Scientist: The target is a GIY-YIG nuclease family protein from Paenibacillus.

Target sequence: MEQERVIGVYEVTNTKNGRVFVGSSSNMNGAWSRARFELGFGVHPNKELQSDWKTYGADAFEFQVADQLKLKDKLRHDYKDVLDLTGEGEAARKMRDLRKDAIKLEEKWLELLREQGKNVYNK

Starting minibinder: GSKFFKIAVKLAEKLLRKVFRLLGSEDPDEEDEKEIEELFVNAQDFIQDLILLNDDDDPEEREKLKDMLRKVRKFKRDFERKIEARR

Here is the predicted structure of the unmutated complex.
């Protein structure tokens, strides 16, 4: 029984100041756990988000799925073997392409938030 | 570029410290073991994502990232053996 992989865009909102970080993931089921892991270890690439995480604490932040790539059933992948997905095969190439598509969707979502006047962490 | 590999190295170092701290002077209980397992899952997921984001023009960095992922997986297996041996 394989769980369907969701690839898409999420928001992490600082509830104390309303500021939003927009990210993307090739595995949305674990995206919040992974974001908390990155911020907790101090390795998150966004320095202002990292700083506010330290200042306001983890409990100040909320996670929300914003959008996802629309995948046809034929394009679903078996994601049990993570190492094989990072190889040189056709499935690995498809995943890299899908990850790039997620970045494009992230950029579109970020532009939407900026047009709405939202205060974002993204540069 | 080498940016992704440097990030992966930093993560691996912090992962190692955290795991050894949880193993510390006390035997890990079931909650500690679950926390450590989640750390390994998140670390592997993180490095995999860096591999997916790697530019196709930089195969050397991609191989370094794959090697790092293998090392993290080996460390997880070694950790599991140490826990089993302590019992």
């Amino acid at each position: 029984m394989e769980q369907e992989r969701v690839i898409g865009v999420y928001e992490v909102t600082n509830t104390k100041n309303g500021r939003v970080f927009v990210g993307s993931s090739s595995n949305m089921n674990g995206a919040w756990s992974r974001a908390r892991f990155e911020l907790g270890f101090g390795v998150h690439p966004n320095k202002e988000l990292q700083s506010d995480w330290k200042t306001y604490g983890a409990d100040a932040f909320e996670f929300q799925v914003a959008d996802q790539l629309k995948l046809k059933d034929k394009l679903r992948h078996d994601y049990k073997d993570v190492l094989d997905l990072t190889g040189e095969g056709e499935a690995a190439r498809k995943m890299r392409d899908l990850r790039k598509d997620a970045i494009k969707l992230e950029e579109k979502w970020l532009e939407l938030l900026r047009e709405q006047g939202k205060n974002v962490y993204n540069k | 570029g080498s940016k992704f590999f440097k990030i992966a190295v930093k993560l691996a170092e912090k992962l190692l410290r955290k795991v050894f701290r949880l193993l510390g002077s006390e035997d890990p209980d079931e909650e500690d073991e679950k926390e450590i397992e989640e750390l390994f899952v998140n670390a592997q997921d993180f490095i995999q994502d860096l591999i997916l984001l790697n530019d196709d023009d930089d195969p050397e960095e991609r191989e370094k990232l794959k090697d790092m992922l293998r090392k993290v997986r080996k460390f997880k297996r070694d950790f599991e053996r140490k826990i089993e041996a302590r019992r």

Colleague: Every structure and outcome here is computed, and none comes from an assay.

Scientist: How does the binder fare with K10V/L15Y, in its first helix?

Colleague: It comes out behind the start in the prediction. K10 rests against the target's V43, which the shorter valine only grazes. Y15 leans on target F37, where L15 only brushed F41. Meanwhile, the binder's L39, N42 and D45 lose contacts with target F41, F37 and R34, respectively, so the tyrosine may be crowding its neighbors.

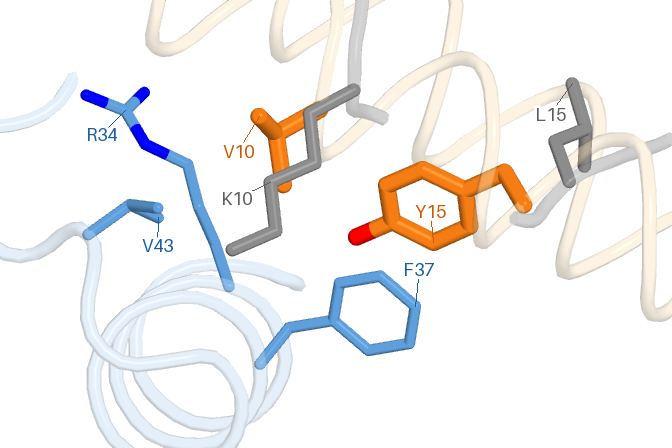
K10V/L15Y near target R34, F37 and V43, with the old binder laid onto the new pose, old side chains gray, new ones orange and target residues blue. Each close-up shows one of several predicted models, with close polar atoms joined by dashes; the discussion ignores those that don't recur across predictions.

Scientist: What about L53E, in the second helix?

Colleague: The prediction puts it behind, with no reliable placement on the target. L53 lies against the target's R99 and I103. Glutamate might seem a partner for arginine, but this spot probably prefers a nonpolar group beside the isoleucine and the arginine's hydrocarbon stem.

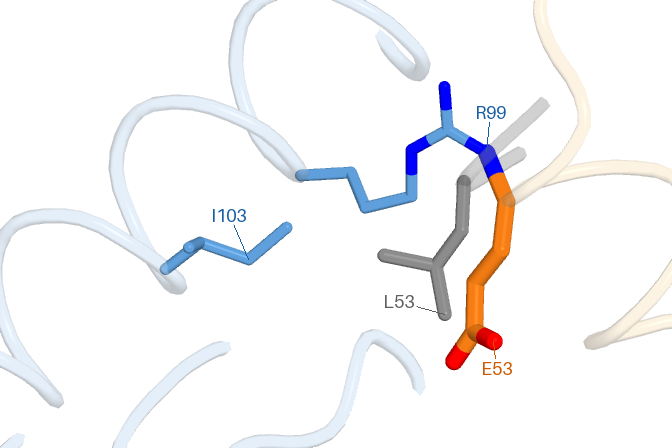
L53E with target R99 and I103.

Scientist: And D45S/Q48E/I51E, along the same helix?

Colleague: That mutant also falls behind in the prediction, and its binding mode is uncertain. In the start, D45 makes a backbone hydrogen bond with target R34, Q48 touches V82 and T86, and I51 touches T86. Adding negative charge near the target's D84 could be unfavorable, though the replacements can't be judged separately.

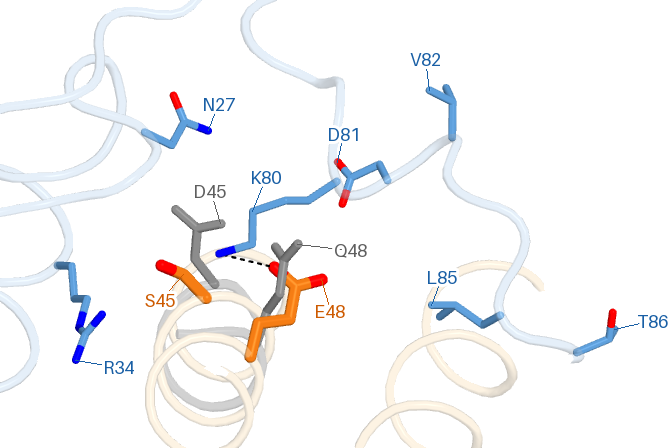
Q48E and D45S near target N27, R34, V82 and T86.

Scientist: What does N54V do, in the loop after that helix?

Colleague: It comes out ahead in the prediction and becomes the running best. Neither asparagine nor valine keeps a lasting contact with the target here, so the contacts don't explain the gain. An effect on the binder's own shape is possible.

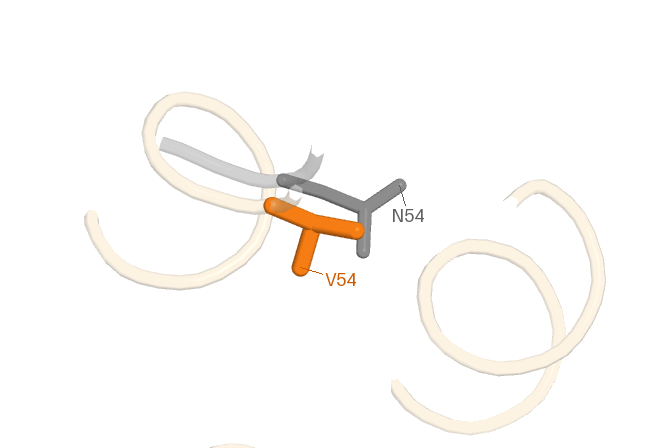
N54V, with no target residue close enough to be drawn.

Scientist: With V54 in place, how does D49W/I51Q/K66Y compare?

Colleague: Far behind in the prediction, without a trustworthy pose. In the running best, D49 forms salt bridges with target R34 and R99, and I51 rests on T86. K66, in the third helix, hydrogen-bonds to the backbone of target T86 and pairs with E88. Bulky aromatics can't replace those charge pairs, which plausibly accounts for much of the drop.

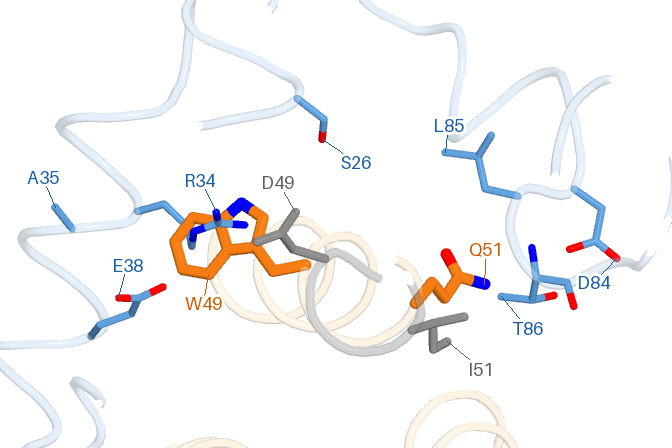
D49W and I51Q near target R34, E38 and T86, with the mutant laid onto the earlier design's pose.

Scientist: Where does L39M/A43L/R62L land?

Colleague: Ahead in the prediction, so these replacements join V54 in the running best. M39 keeps the leucine's contacts with target F37 and F41, while L43 settles against F37, which alanine hardly reached. L62 removes a positive charge close to the target's R96. The binder's D45 trades its backbone bond with target R34 for a hydrogen bond to N27, and K66 loses its salt bridge to target E88. Fuller coverage of F37 and less repulsion could both help, but neither is tested alone.

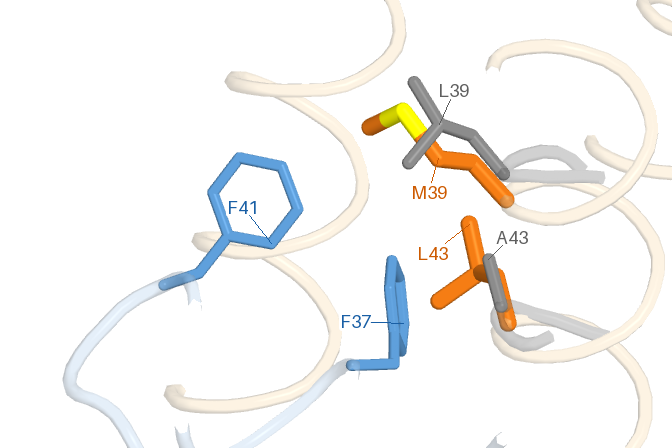
L39M and A43L with target F37 and F41.

Scientist: D49E/D56E/K66R keeps every charge. What happens?

Colleague: It ends up behind in the prediction. D49 pairs with both target R34 and R99, whereas E49 keeps R99 and reaches toward S25 and S26, hydrogen-bonding to the latter. In the binder's loop, E56 swaps target K100 for R96. R66 adds contacts with target G87 and E88, but brings positive charge near R96. New contacts evidently don't guarantee a better design.

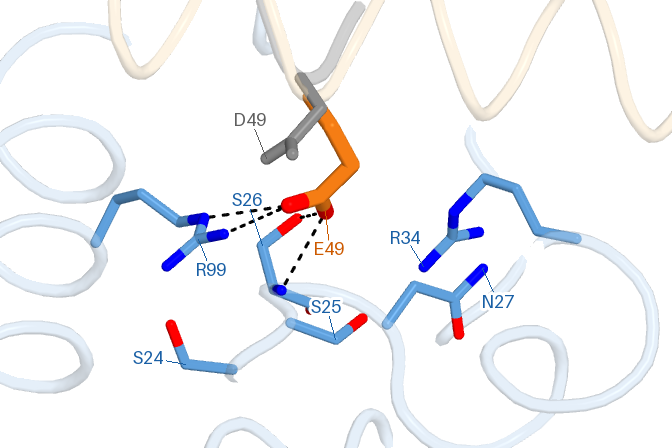
D49E near target S25, S26, R34 and R99.

Scientist: How about E38D/I51E/D56E?

Colleague: The prediction leaves this mutant far behind, with no dependable docking. In the running best, the binder's E38 has no persistent partner, I51 sits against target L85, and D56 pairs with K100. Putting a charge against leucine is a plausible cost. Both mutants containing I51E trail, though each has other replacements too.

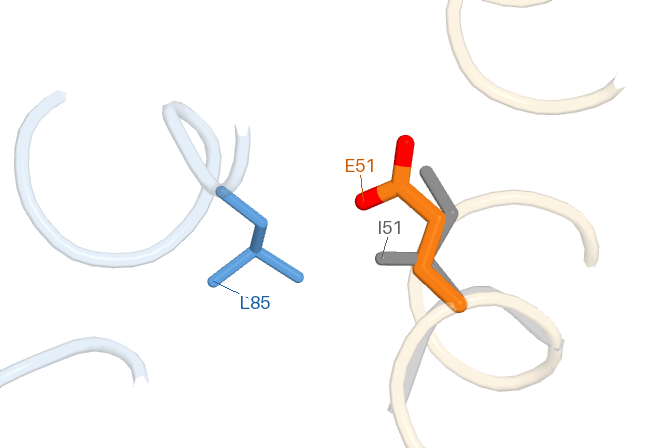
I51E beside target L85, with the mutant laid onto the earlier design's pose.

Scientist: And L11V/L43N/Q48H?

Colleague: It comes out far behind in the prediction, and where it would sit is unclear. The binder's L11 covers target F37, F41 and V43, and L43 also lies on F37, while Q48 only skims L83 and L85. Shortening one leucine and making the other polar probably weakens the cover over that hydrophobic patch.

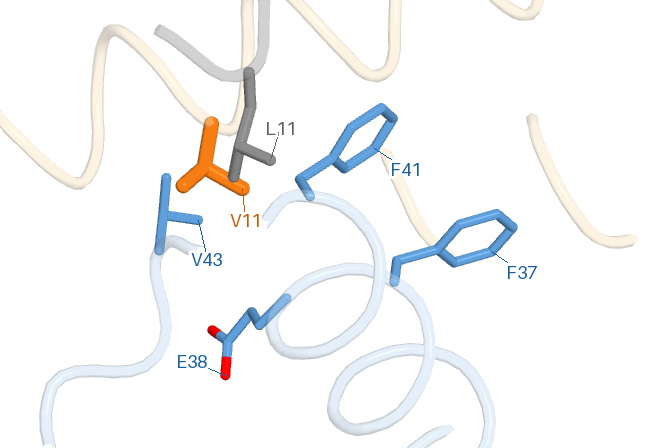
L11V near target F37, E38, F41 and V43.

Scientist: What does D49E do by itself?

Colleague: It slips behind in the prediction, plainly so. Glutamate again reaches target S25 and S26 and keeps the salt bridge to R99. It still touches R34 but no longer forms a salt bridge with it, and the binder's D45 loses its hydrogen bond to target N27. The charge is unchanged, so aspartate's shorter reach seems to fit this site better.

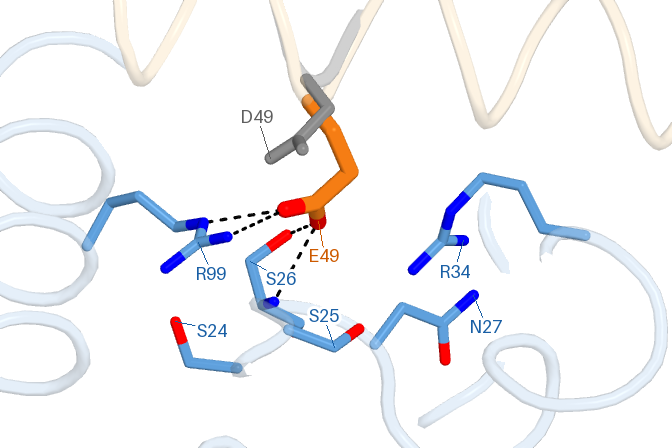
D49E with target S25, S26, N27, R34 and R99.

Scientist: How does L11R/L52I/L53F compare with the running best?

Colleague: It trails far behind in the prediction and finds no convincing position. R11 puts a charge where leucine met target F37, F41 and V43. L52 nestles among target L85, M95, R96 and R99, and L53 meets R99 and I103. Their replacements stay nonpolar but change shape, so either the charge or a poorer fit could be responsible.

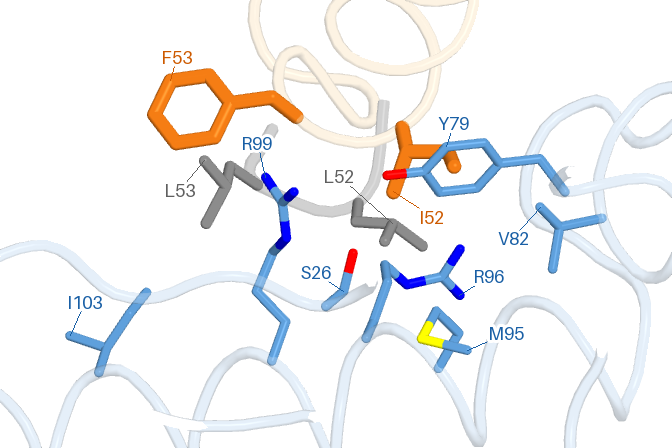
L52I and L53F near target M95, R96, R99 and I103.

Scientist: What comes of F46M/M68T?

Colleague: The prediction has it about level, and the running best stands. The binder's F46 lies against target R34 and E38, while methionine keeps only E38. Binder L43 also loses touch with target F37. Binder position 68 has no regular target contact either way. The contacts don't show why those losses cost so little.

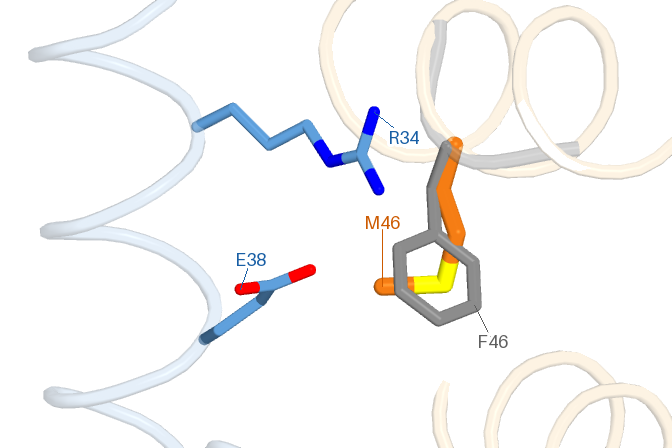
F46M with target R34 and E38.

Scientist: And K34A/D56E?

Colleague: This mutant comes out ahead in the prediction and is carried forward. Binder position 34 makes no sustained contact before or after, and E56 only brushes target R96 and K100, giving up aspartate's salt bridge to K100. Contacts shift along the first helix: L11 leaves target F37 and F41 and gains P45, I7 leaves V43, K14 meets V43, and L15 meets F37. That rearrangement may help, but the local contacts don't explain the gain, and neither replacement is isolated.

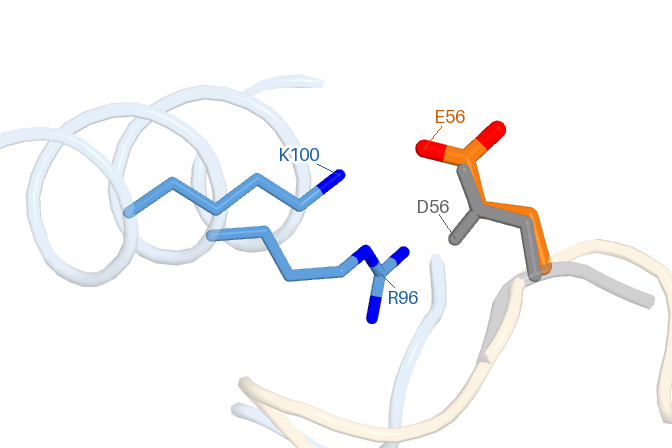
D56E near target R96 and K100.

Scientist: On that background, what about F46M alone?

Colleague: It comes out behind in the prediction. Methionine now keeps target R34 and loses E38. The binder's N42 and D45 stop nestling against R34, and V19 leaves target F37. The phenyl ring seems better at spanning R34 and E38, although the level result with M68T suggests that the cost depends on the rest of the binder.

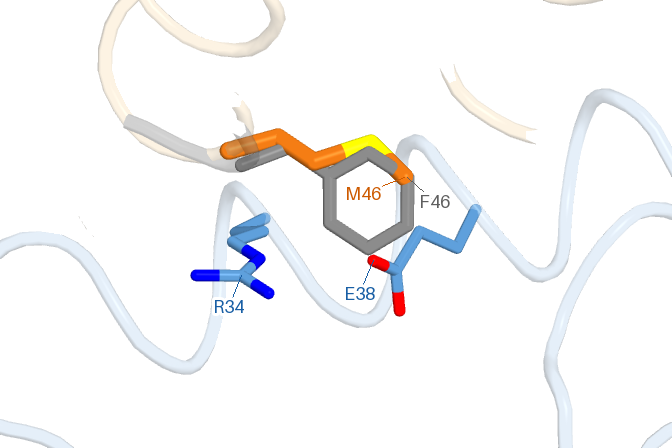
F46M alone, beside target R34 and E38.

Scientist: How does N42L/D49Q fare?

Colleague: Far behind in the prediction, with no credible pose. The binder's N42 hydrogen-bonds to target S33, including its backbone, and rests against R34 and F37. Leucine's side chain can't make such bonds, and neutral glutamine can't reproduce D49's salt bridges to target R34 and R99. Either loss could matter.

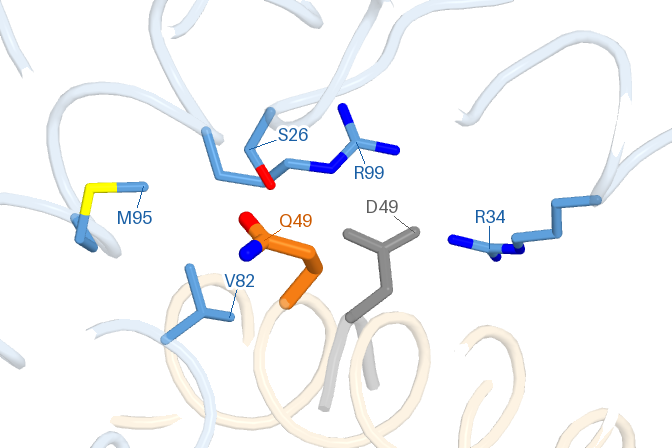
D49Q near target S26, R34 and R99, with the mutant laid onto the earlier design's pose.

Scientist: What about E38D/Q48E/D49E?

Colleague: The prediction places it far behind. The binder's E38 now hydrogen-bonds to target S33, a bond the shorter aspartate loses. Q48 bonds to the backbones of target V82 and L83, whereas glutamate, lacking the amide donor, rests on L85. E49 reaches S26 again, this time pairing with both arginines, so losing R34 can't be the whole explanation for its poor showings. Binder E63 also approaches the like-charged target E88, and the first helix loses contacts with target F41, V43 and P45.

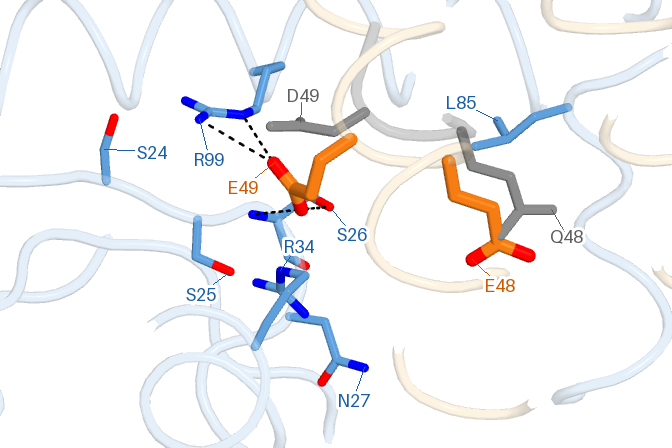
D49E and Q48E near target S26, R34, L85 and R99.

Scientist: Which design is best overall?

Colleague: The one carrying K34A/L39M/A43L/N54V/D56E/R62L. It comes out far ahead of the start in the prediction, with a confidently modelled interface.

Its sequence is: GSKFFKIAVKLAEKLLRKVFRLLGSEDPDEEDEAEIEEMFVNLQDFIQDLILLVDEDDPEELEKLKDMLRKVRKFKRDFERKIEARR

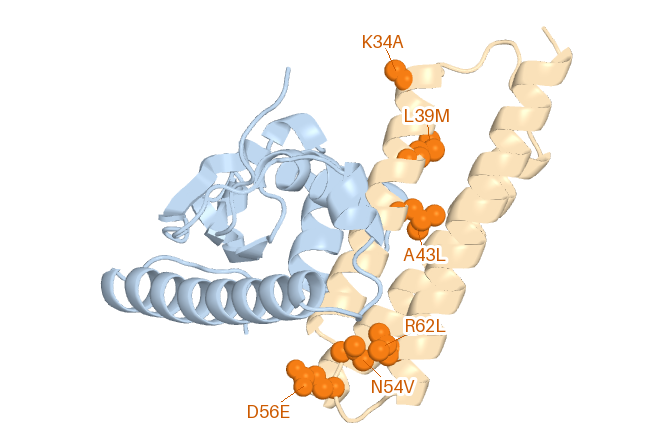
The final complex, with the target pale blue, the binder pale orange and side chains that differ from the start as orange spheres.

Scientist: So what does this target want from a binder?

Colleague: The predictions favor nonpolar cover over the target's F37, F41, V43 and P45, supplied by binder L11, L15, V19, L22, M39 and L43. They also favor leucines at binder positions 52 and 53, against the stretch of target helix bearing M95, R96 and R99.

Between those patches, the preferred chemistry is more specific. Aspartate at binder position 49 pairs with target R34 and R99, and every mutant that changes it trails. Binder D45 also pairs with R34, while F46 spans R34 and E38. Binder E38 and N42 hydrogen-bond to target S33, Q48 offers an amide to the backbones of V82 and L83, and K66 meets T86 and E88.

The predictions argue against glutamate at binder position 49 or 53 and, less firmly, methionine at 46. Evidence from combined replacements also suggests avoiding acids at 48 and 51, smaller or polar residues over the target's aromatic patch, and positive charge near its R96.